Shaping a nanobody against a putative pre-16S rRNA nuclease

The starting design is a 113-residue nanobody (VHH) that sits across helices and adjoining loops of its target, a putative pre-16S rRNA nuclease from Eubacteriales.

Target sequence: MGRVLAIDNGSRRIGIALSDPLRIIAQSFRTVYRNQRDPERAVCEIAEIVSENDVDEIVIGAPNRTDGKCGESLRLAEELGALLYEKTGIQPKYLDERYTTVIASRYLIETGASREKRKAVIDQMAAQVILREYLDNLRSSEN

Starting design: DVQLQASGGGSVQAGGSLRLSCVASQNISSFYSVGWYRQVPGSQRERVALIARRHIDYAGSVEGRFTISRDNAKNSIYLQMNNLKPEDSAVYYCRAIGRTDYWGQGTQVTVSS

Co-folded model of the target and the binder:
């Protein structure tokens, strides 16, 4: 069974998390940086991670706004997904993560991290939270 | 300059079979994925089949009829095409997808009704 790769698709930074082969553990793996002069580089780097880490499922966070306006973020997630599908042959799944940042923020407040540190860590943890939620959903649907 | 060499094209009647081969000059296991594409004059190339390390994807129009495979020891990629239809007529290209994309020279497949 291959690993699951989860993506937090930021405008400048793309968070990557990987599961273990048994799909039990979600770990933050890498931050991929976008380069406007070479927009293909980020997609290639993610495709390389997919190839090198025995990935057979891709999940991309697709935030739905609470006001019902699915905006630029969802479109950008789908654009990234289409590019990855072209390179890897893996059709990504999209996970609703409207509360992922709130959950991560609440957890970090409990640890006493400063407001500045919480923002930086939240950006790095978002992919891991996406992956954890996906893996939990998989276990809920199995006997 | 060309690092992928495709062969196995030809003419066949509808319902027939062909097997395409593509030999790479470099180790194909170093690419993210390898695949077959086809192009009819006046159209864009379309993906027919893609094989990655753990995943195979087919275009809907060929699923169940075409089979992609690879032999890493021979640096070779194959496309077995069964139950061929006239709409499968095209120039077929192999592609290796990595940090740099490489394309083979085309091989013509012609299916007559």
């Amino acid at each position: 069974m291959g690993r699951v790769l989860a993506i937090d698709n930021g405008s400048r930074r793309i968070g990557i998390a990987l599961s273990d082969p048994l799909r039990i553990i979600a770990q933050s793996f890498r931050t991929v940086y976008r380069n406007q002069r070479d927009p293909e580089r980020a997609v290639c780097e993610i495709a390389e991670i997919v190839s090198e880490n025995d990935v057979d499922e891709i999940v991309i966070g697709a935030p739905n706004r609470t006001d019902g306006k699915c905006g630029e973020s969802l479109r950008l997630a789908e654009e990234l997904g289409a590019l990855l599908y072209e390179k890897t042959g893996i059709q990504p799944k999209y996970l609703d993560e409207r509360y992922t940042t709130v959950i991560a923020s609440r957890y970090l407040i409990e640890t006493g991290a400063s407001r500045e540190k919480r923002k930086a860590v939240i950006d790095q943890m978002a992919a891991q939270v996406i992956l954890r939620e996906y893996l939990d959903n998989l276990r809920s649907s199995e006997n | 300059d060309v690092q992928l060499q495709a062969s196995g094209g030809g003419s066949v009647q509808a319902g027939g079979s062909l097997r395409l081969s593509c030999v790479a000059s470099q180790n194909i296991s170093s690419f993210y994925s390898v695949g077959w594409y086809r192009q009819v004059p006046g159209s864009q190339r379309e993906r027919v089949a893609l094989i990655a390390r753990r995943h195979i994807d087919y275009a809907g129009s060929v699923e169940g009829r075409f089979t992609i495979s690879r032999d890493n020891a021979k640096n070779s990629i194959y496309l077995q095409m069964n139950n061929l239809k006239p709409e499968d007529s095209a120039v077929y290209y192999c592609r290796a997808i990595g940090r740099t994309d490489y394309w083979g020279q085309g091989t013509q497949v012609t299916v007559s009704s």

All structures and binding changes here are computed predictions, not measurements. Numbering is sequential along each chain and follows no antibody scheme.

In the binder's CDR1, Y32 lies against target C44, A47 and E48, and S33 hydrogen-bonds to the backbone of target K87. CDR2 reaches target S51, D54 and the stretch from Y85 to I90, where binder framework residue R47 also makes contact. In CDR3, R95 and R99 form salt bridges with target E86 and E48, respectively. Every mutation is made in the binder, on the best design so far, called the parent.

Can you tell me if R95H compromises binding?

Prediction: Yes, severely. Binder R95 pairs with target E86, and with histidine there the nanobody cannot be placed reliably. Histidine is shorter and mostly uncharged, so it probably cannot keep the salt bridge.

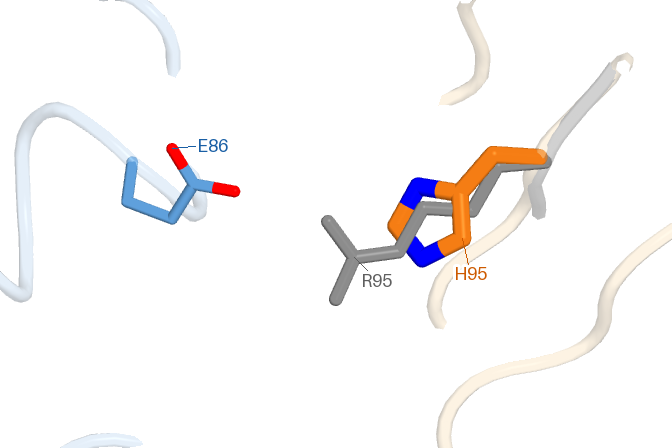
R95H near target E86, overlaid on the parent's pose, with the old side chain gray, the new one orange and target residues blue. Here and below, any dashes link polar atoms that lie close in one sampled model; a bond that most other predictions lack is treated as absent in the text.

Is Y32M/I97L/R99K harmful or helpful to the complex?

Prediction: Very harmful. In the parent, Y32 covers the target helix around A47, I97 rests on target K87, and R99 pairs with target E48. The variant has no dependable binding position. Losing the ring or reshaping the CDR3 side chains could be responsible, but their effects cannot be separated.

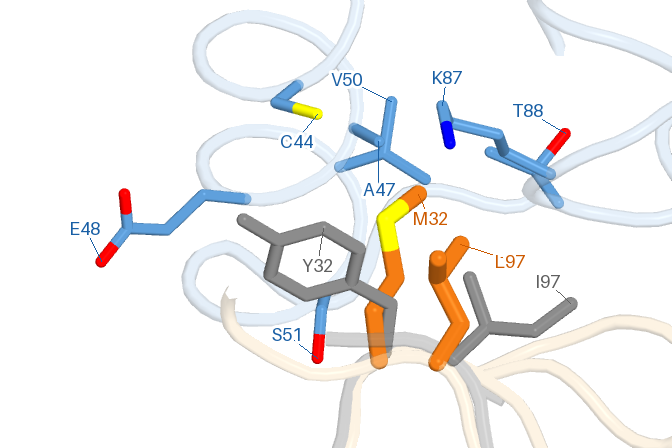
Y32M and I97L overlaid on the parent's pose, near target C44, A47, E48 and K87.

Should I expect Y32F/S33D/R95K to boost binding?

Prediction: No, expect a steep decline. These binder positions meet the target's C44 helix, K87 backbone and E86 side chain, respectively, and no convincing complex emerges once they change. The blame cannot be assigned to any one mutation from this variant.

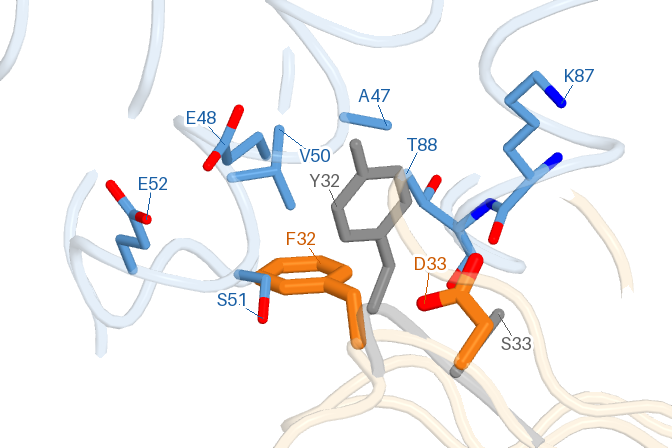
Y32F and S33D overlaid on the parent's pose, near target A47, E48, S51 and K87.

Does Y32G compromise binding?

Prediction: Yes, badly. Glycine removes the binder ring that lies on target C44, A47 and E48, along with its hydrogen bond to the C44 backbone, and the docking becomes uncertain. Lost packing and a floppier CDR1 are both plausible causes.

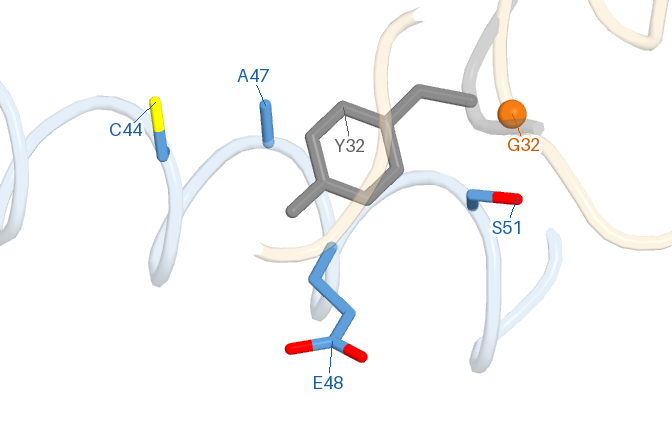
Y32G beside target C44, A47, E48 and S51.

Is S33D on its own harmful or helpful to the complex?

Prediction: Strongly harmful. Binder S33 hydrogen-bonds to the backbone of target K87, and the aspartate variant has no clear placement. Serine can donate a hydrogen bond to a backbone carbonyl, whereas a charged aspartate cannot and probably repels it. This mutation alone could account for the decline of Y32F/S33D/R95K.

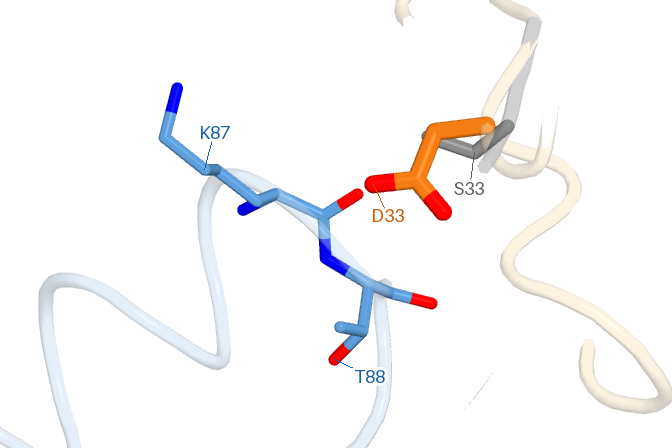
S33D overlaid on the parent's pose, near target K87 and T88.

Should I expect I97Y to boost binding?

Prediction: No, expect a large drop. Binder I97, in CDR3, sits against target K87, whereas the tyrosine variant finds no settled fit. The larger ring may need more room than this spot offers.

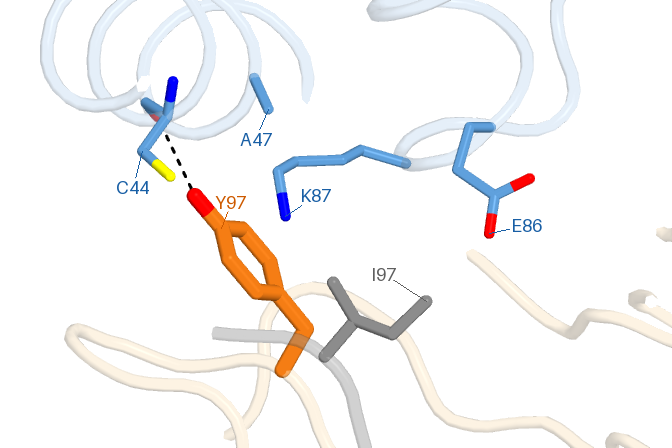
I97Y beside target C44, A47, E86 and K87.

Can you tell me if A52L compromises binding?

Prediction: Yes, heavily. Binder A52, in CDR2, only grazes target T88, yet putting leucine there leaves the complex poorly defined. Light contact need not mean spare space, and the branched side chain probably crowds the target or the binder's own loop.

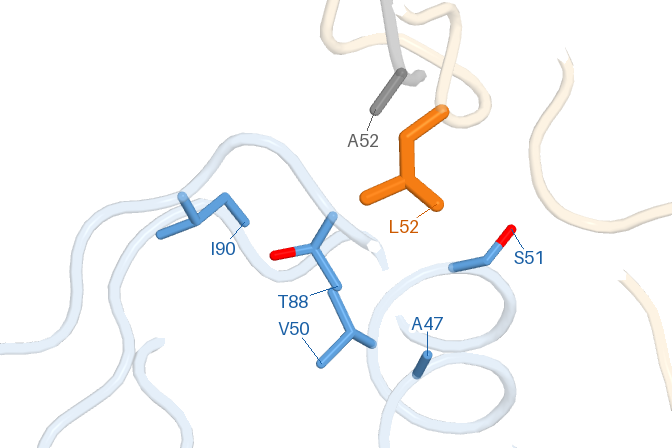
A52L beside target V50, S51, T88 and I90.

Is Y32F on its own harmful or helpful to the complex?

Prediction: Helpful. Phenylalanine gives up the hydrogen bond to the target's C44 backbone but keeps the ring against C44, A47 and E48, and now also touches target S51. The hydroxyl appears dispensable, and a less polar ring may settle more easily on this helix. Y32F is carried forward in the new parent.

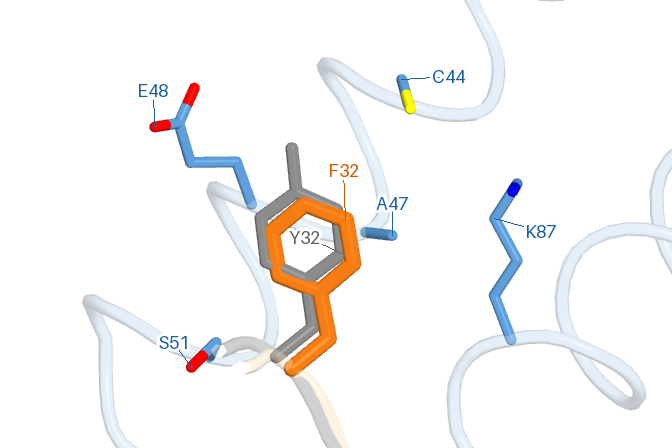
Y32F beside target C44, A47, E48, S51 and K87.

Should I expect D57L to boost binding?

Prediction: No, expect a decline. Leucine at this CDR2 position still lies against target Y85 and G89 but loses aspartate's hydrogen bond to Y85. Elsewhere, binder F32 gains contact with target K87, binder S33 moves its hydrogen bond from the target's K87 backbone to that of E86, and binder R47 trades its bonds to the target's Y85 and E86 backbone for an E86 salt bridge. The lost polar contact at position 57 is a plausible cause, though these shifts complicate the picture.

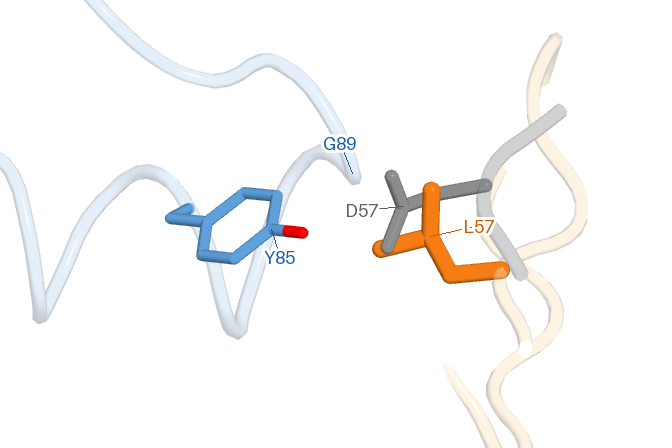
D57L beside target Y85 and G89.

Does F31Y/D57S/R99H compromise binding?

Prediction: No, binding stays about the same. Binder F31, in CDR1, only brushes target S51, and tyrosine there makes no lasting contact. Serine at 57 keeps the hydrogen bond and packing with target Y85 but lets go of G89. Histidine at 99 exchanges the salt bridge with target E48 for a hydrogen bond to target D38 and packing against E40, R41 and C44.

Binder F32, S33 and R47 shift just as they do with D57L, which suggests those shifts are not what harms that variant. Gains and losses may cancel here, and the Y32F parent is kept.

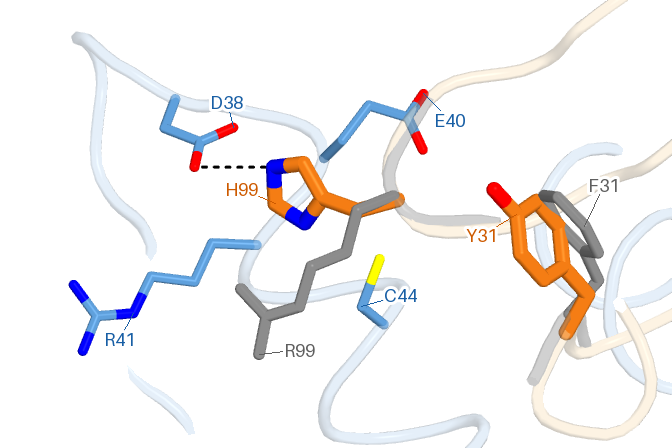
R99H and F31Y with the parent overlaid on the variant's pose, showing target D38, E40, R41 and C44.

Is R53Q/D57R/I97N harmful or helpful to the complex?

Prediction: Very helpful. In CDR2, glutamine at 53 hydrogen-bonds to target S51, whose backbone the arginine bonds to in the parent. Arginine at 57 leaves target Y85 and bonds to the backbone of target G89. In CDR3, asparagine at 97 replaces simple packing against target K87 with hydrogen bonds to K87 and the E86 backbone. Binder F32 and S33 both gain packing against K87, S33 moves its bond to the target's E86 backbone, and binder R47 loses its bonds to the target backbone.

The exposed backbone where this target helix ends seems to suit side chains that donate hydrogen bonds, although no single mutation can take the credit. All three join Y32F in the new parent.

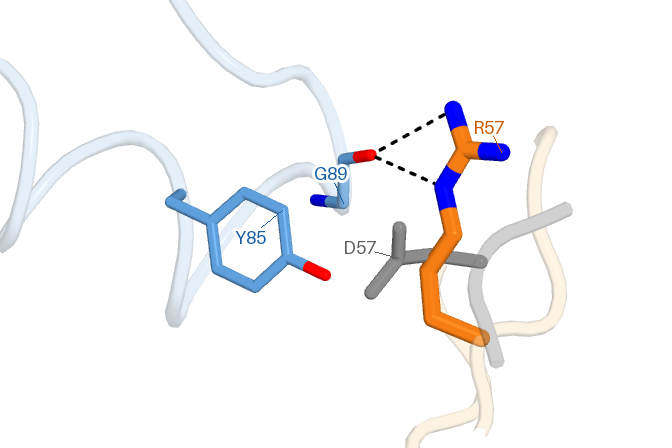
D57R beside target Y85 and G89.

Should I expect L50Q/R95L/R99S to boost binding?

Prediction: No, expect a sharp fall. Binder L50, in CDR2, is only lightly in touch with target Y85, E86 and G89, but R95 and R99 supply salt bridges to target E86 and E48. The variant cannot be docked with any certainty. Removing both positive charges is a likely reason, though a cost from L50Q cannot be excluded.

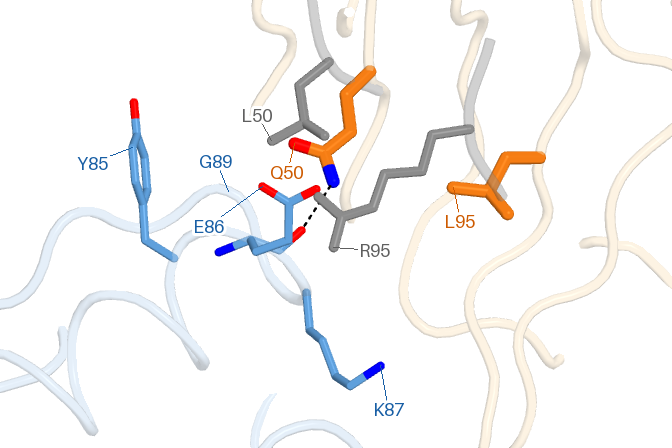
L50Q and R95L beside target Y85, E86, K87 and G89.

Can you tell me if F32S/A52W/G98R compromises binding?

Prediction: Yes, severely. In the parent, F32 spans target C44, A47, E48 and K87, A52 rests against target T88, and the backbone of G98, in CDR3, hydrogen-bonds to target K87. The variant strips out the ring and puts large side chains at two small positions, and no reliable arrangement remains. Any of these changes could contribute.

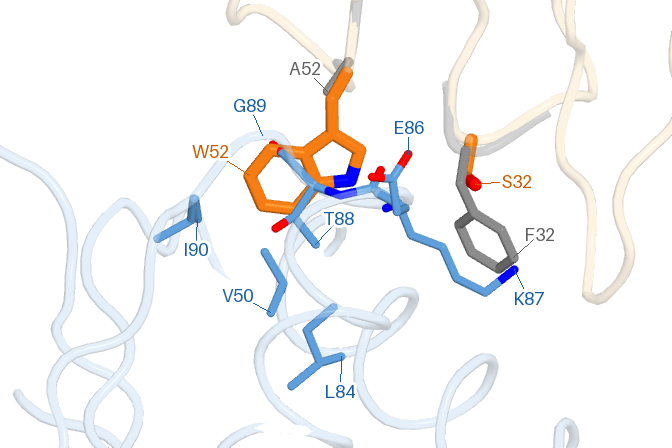
A52W and F32S overlaid on the parent's pose, near target V50, K87, T88 and I90.

Is R99Q harmful or helpful to the complex?

Prediction: Very harmful. Binder R99 lies along target C44 and pairs with E48, and with glutamine the binding position becomes unclear. Glutamine is polar but neutral, which points to the lost salt bridge. The earlier histidine variant manages without that bridge, but it finds other contacts and has different mutations around it.

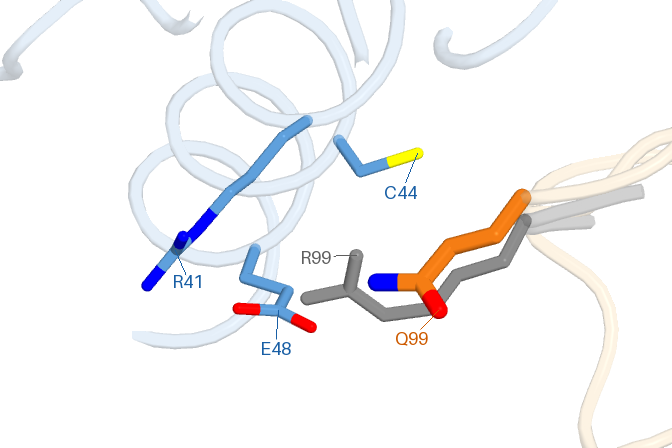
R99Q overlaid on the parent's pose, near target R41, C44 and E48.

Should I expect F32M/S33M/G98A to boost binding?

Prediction: No, expect a major decline. All three parent residues touch target K87, and S33 also bonds to the target's E86 backbone. The variant yields no trustworthy complex. Methionine offers neither the flat ring at 32 nor the hydroxyl at 33, and alanine may restrict the CDR3 backbone, but the individual costs are unknown.

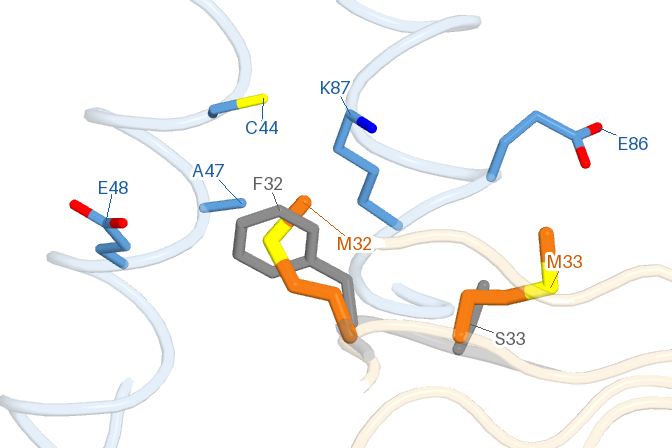
F32M and S33M overlaid on the parent's pose, near target C44, A47, E48, E86 and K87.

Does F32R/S33D/A52H compromise binding?

Prediction: Yes, greatly. Arginine replaces the ring on the target's C44 helix, aspartate replaces the serine bonded to the target's E86 backbone, and histidine adds bulk beside target T88. The nanobody no longer settles in a definite place. S33D is a suspect given its earlier result, though the other two may also fit poorly.

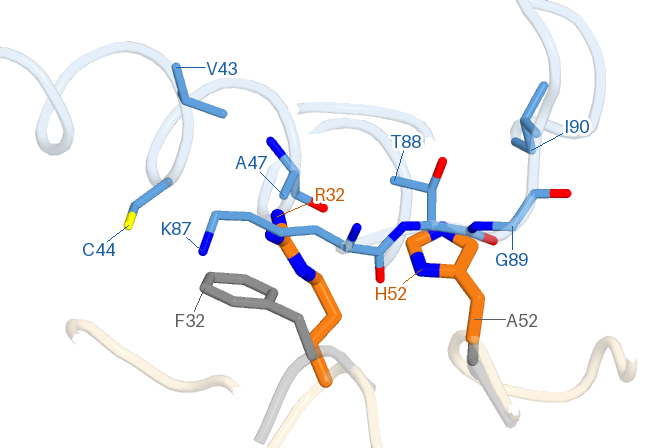
F32R and A52H overlaid on the parent's pose, near target C44, A47, K87 and T88.

Is S33D alone harmful or helpful in the current parent?

Prediction: Strongly harmful again. Binder S33 now bonds to the backbone of target E86 and nestles against K87, and aspartate once more leaves the docking unresolved. With either backbone partner, this position seems to need a small, neutral hydrogen-bond donor.

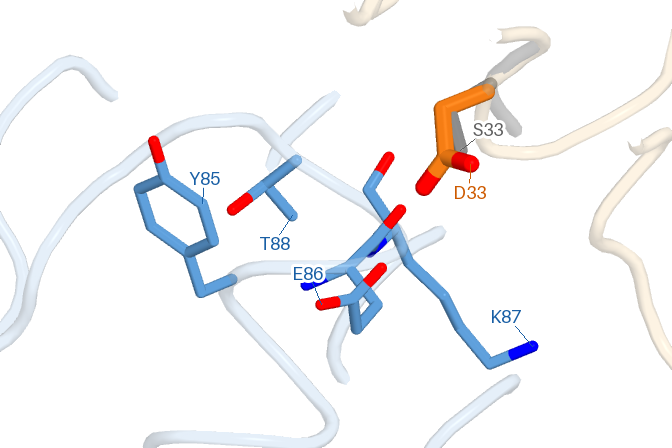
S33D overlaid on the parent's pose, near target Y85, E86, K87 and T88.

Should I expect R99K to boost binding?

Prediction: No, expect little change. Lysine keeps both the packing against target C44 and the salt bridge with E48, while binder H55 loses its contact with target I90. Set beside R99Q, this suggests that positive charge matters more here than arginine's particular shape. The parent is kept.

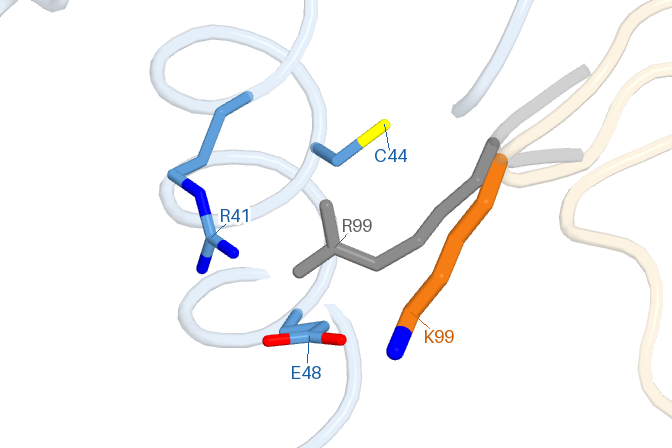
R99K beside target R41, C44 and E48.

The best design overall is Y32F/R53Q/D57R/I97N. It is predicted to bind far better than the starting design, and its modelled interface is well defined.

Final design: DVQLQASGGGSVQAGGSLRLSCVASQNISSFFSVGWYRQVPGSQRERVALIAQRHIRYAGSVEGRFTISRDNAKNSIYLQMNNLKPEDSAVYYCRANGRTDYWGQGTQVTVSS

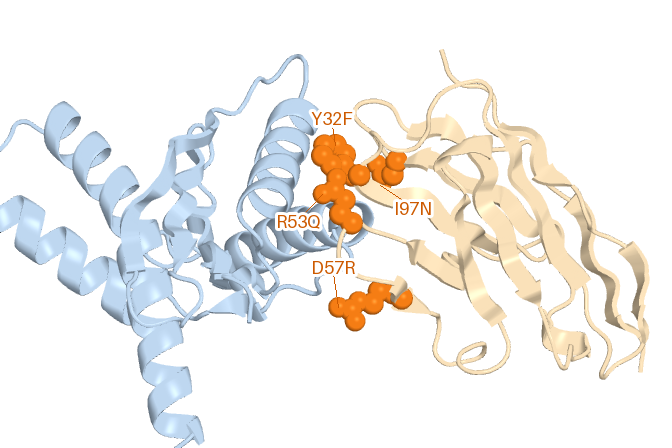
The whole final complex, with the target pale blue, the binder pale orange and the side chains that differ from the start as orange spheres.

What does this target want from a binder?

On the target helix bearing C44, A47 and E48, the predictions favor an aromatic ring at binder position 32, with phenylalanine ahead of tyrosine, and arginine or lysine at 99 to pair with E48. Around target E86 and K87 they favor a polar network. Binder R95 and R47 form salt bridges with E86, binder Y37 hydrogen-bonds to it, and binder S33, N97 and G98 bond to the E86 backbone or to K87.

In CDR2, they favor a small alanine at 52 against target T88, with binder R54 paired to target D54 and binder H55 lying on target G89 and I90. Binder Q53 and R57 offer hydrogen bonds to target S51 and G89, and their benefit is seen only as a set with N97.

The predictions argue against glycine at 32, aspartate at 33, added bulk at 52 or 97, leucine at 57, histidine at 95 and glutamine at 99. Overall, they favor keeping the ring and the salt bridges, leaving the small positions small, and offering hydrogen bonds to the target's exposed backbone.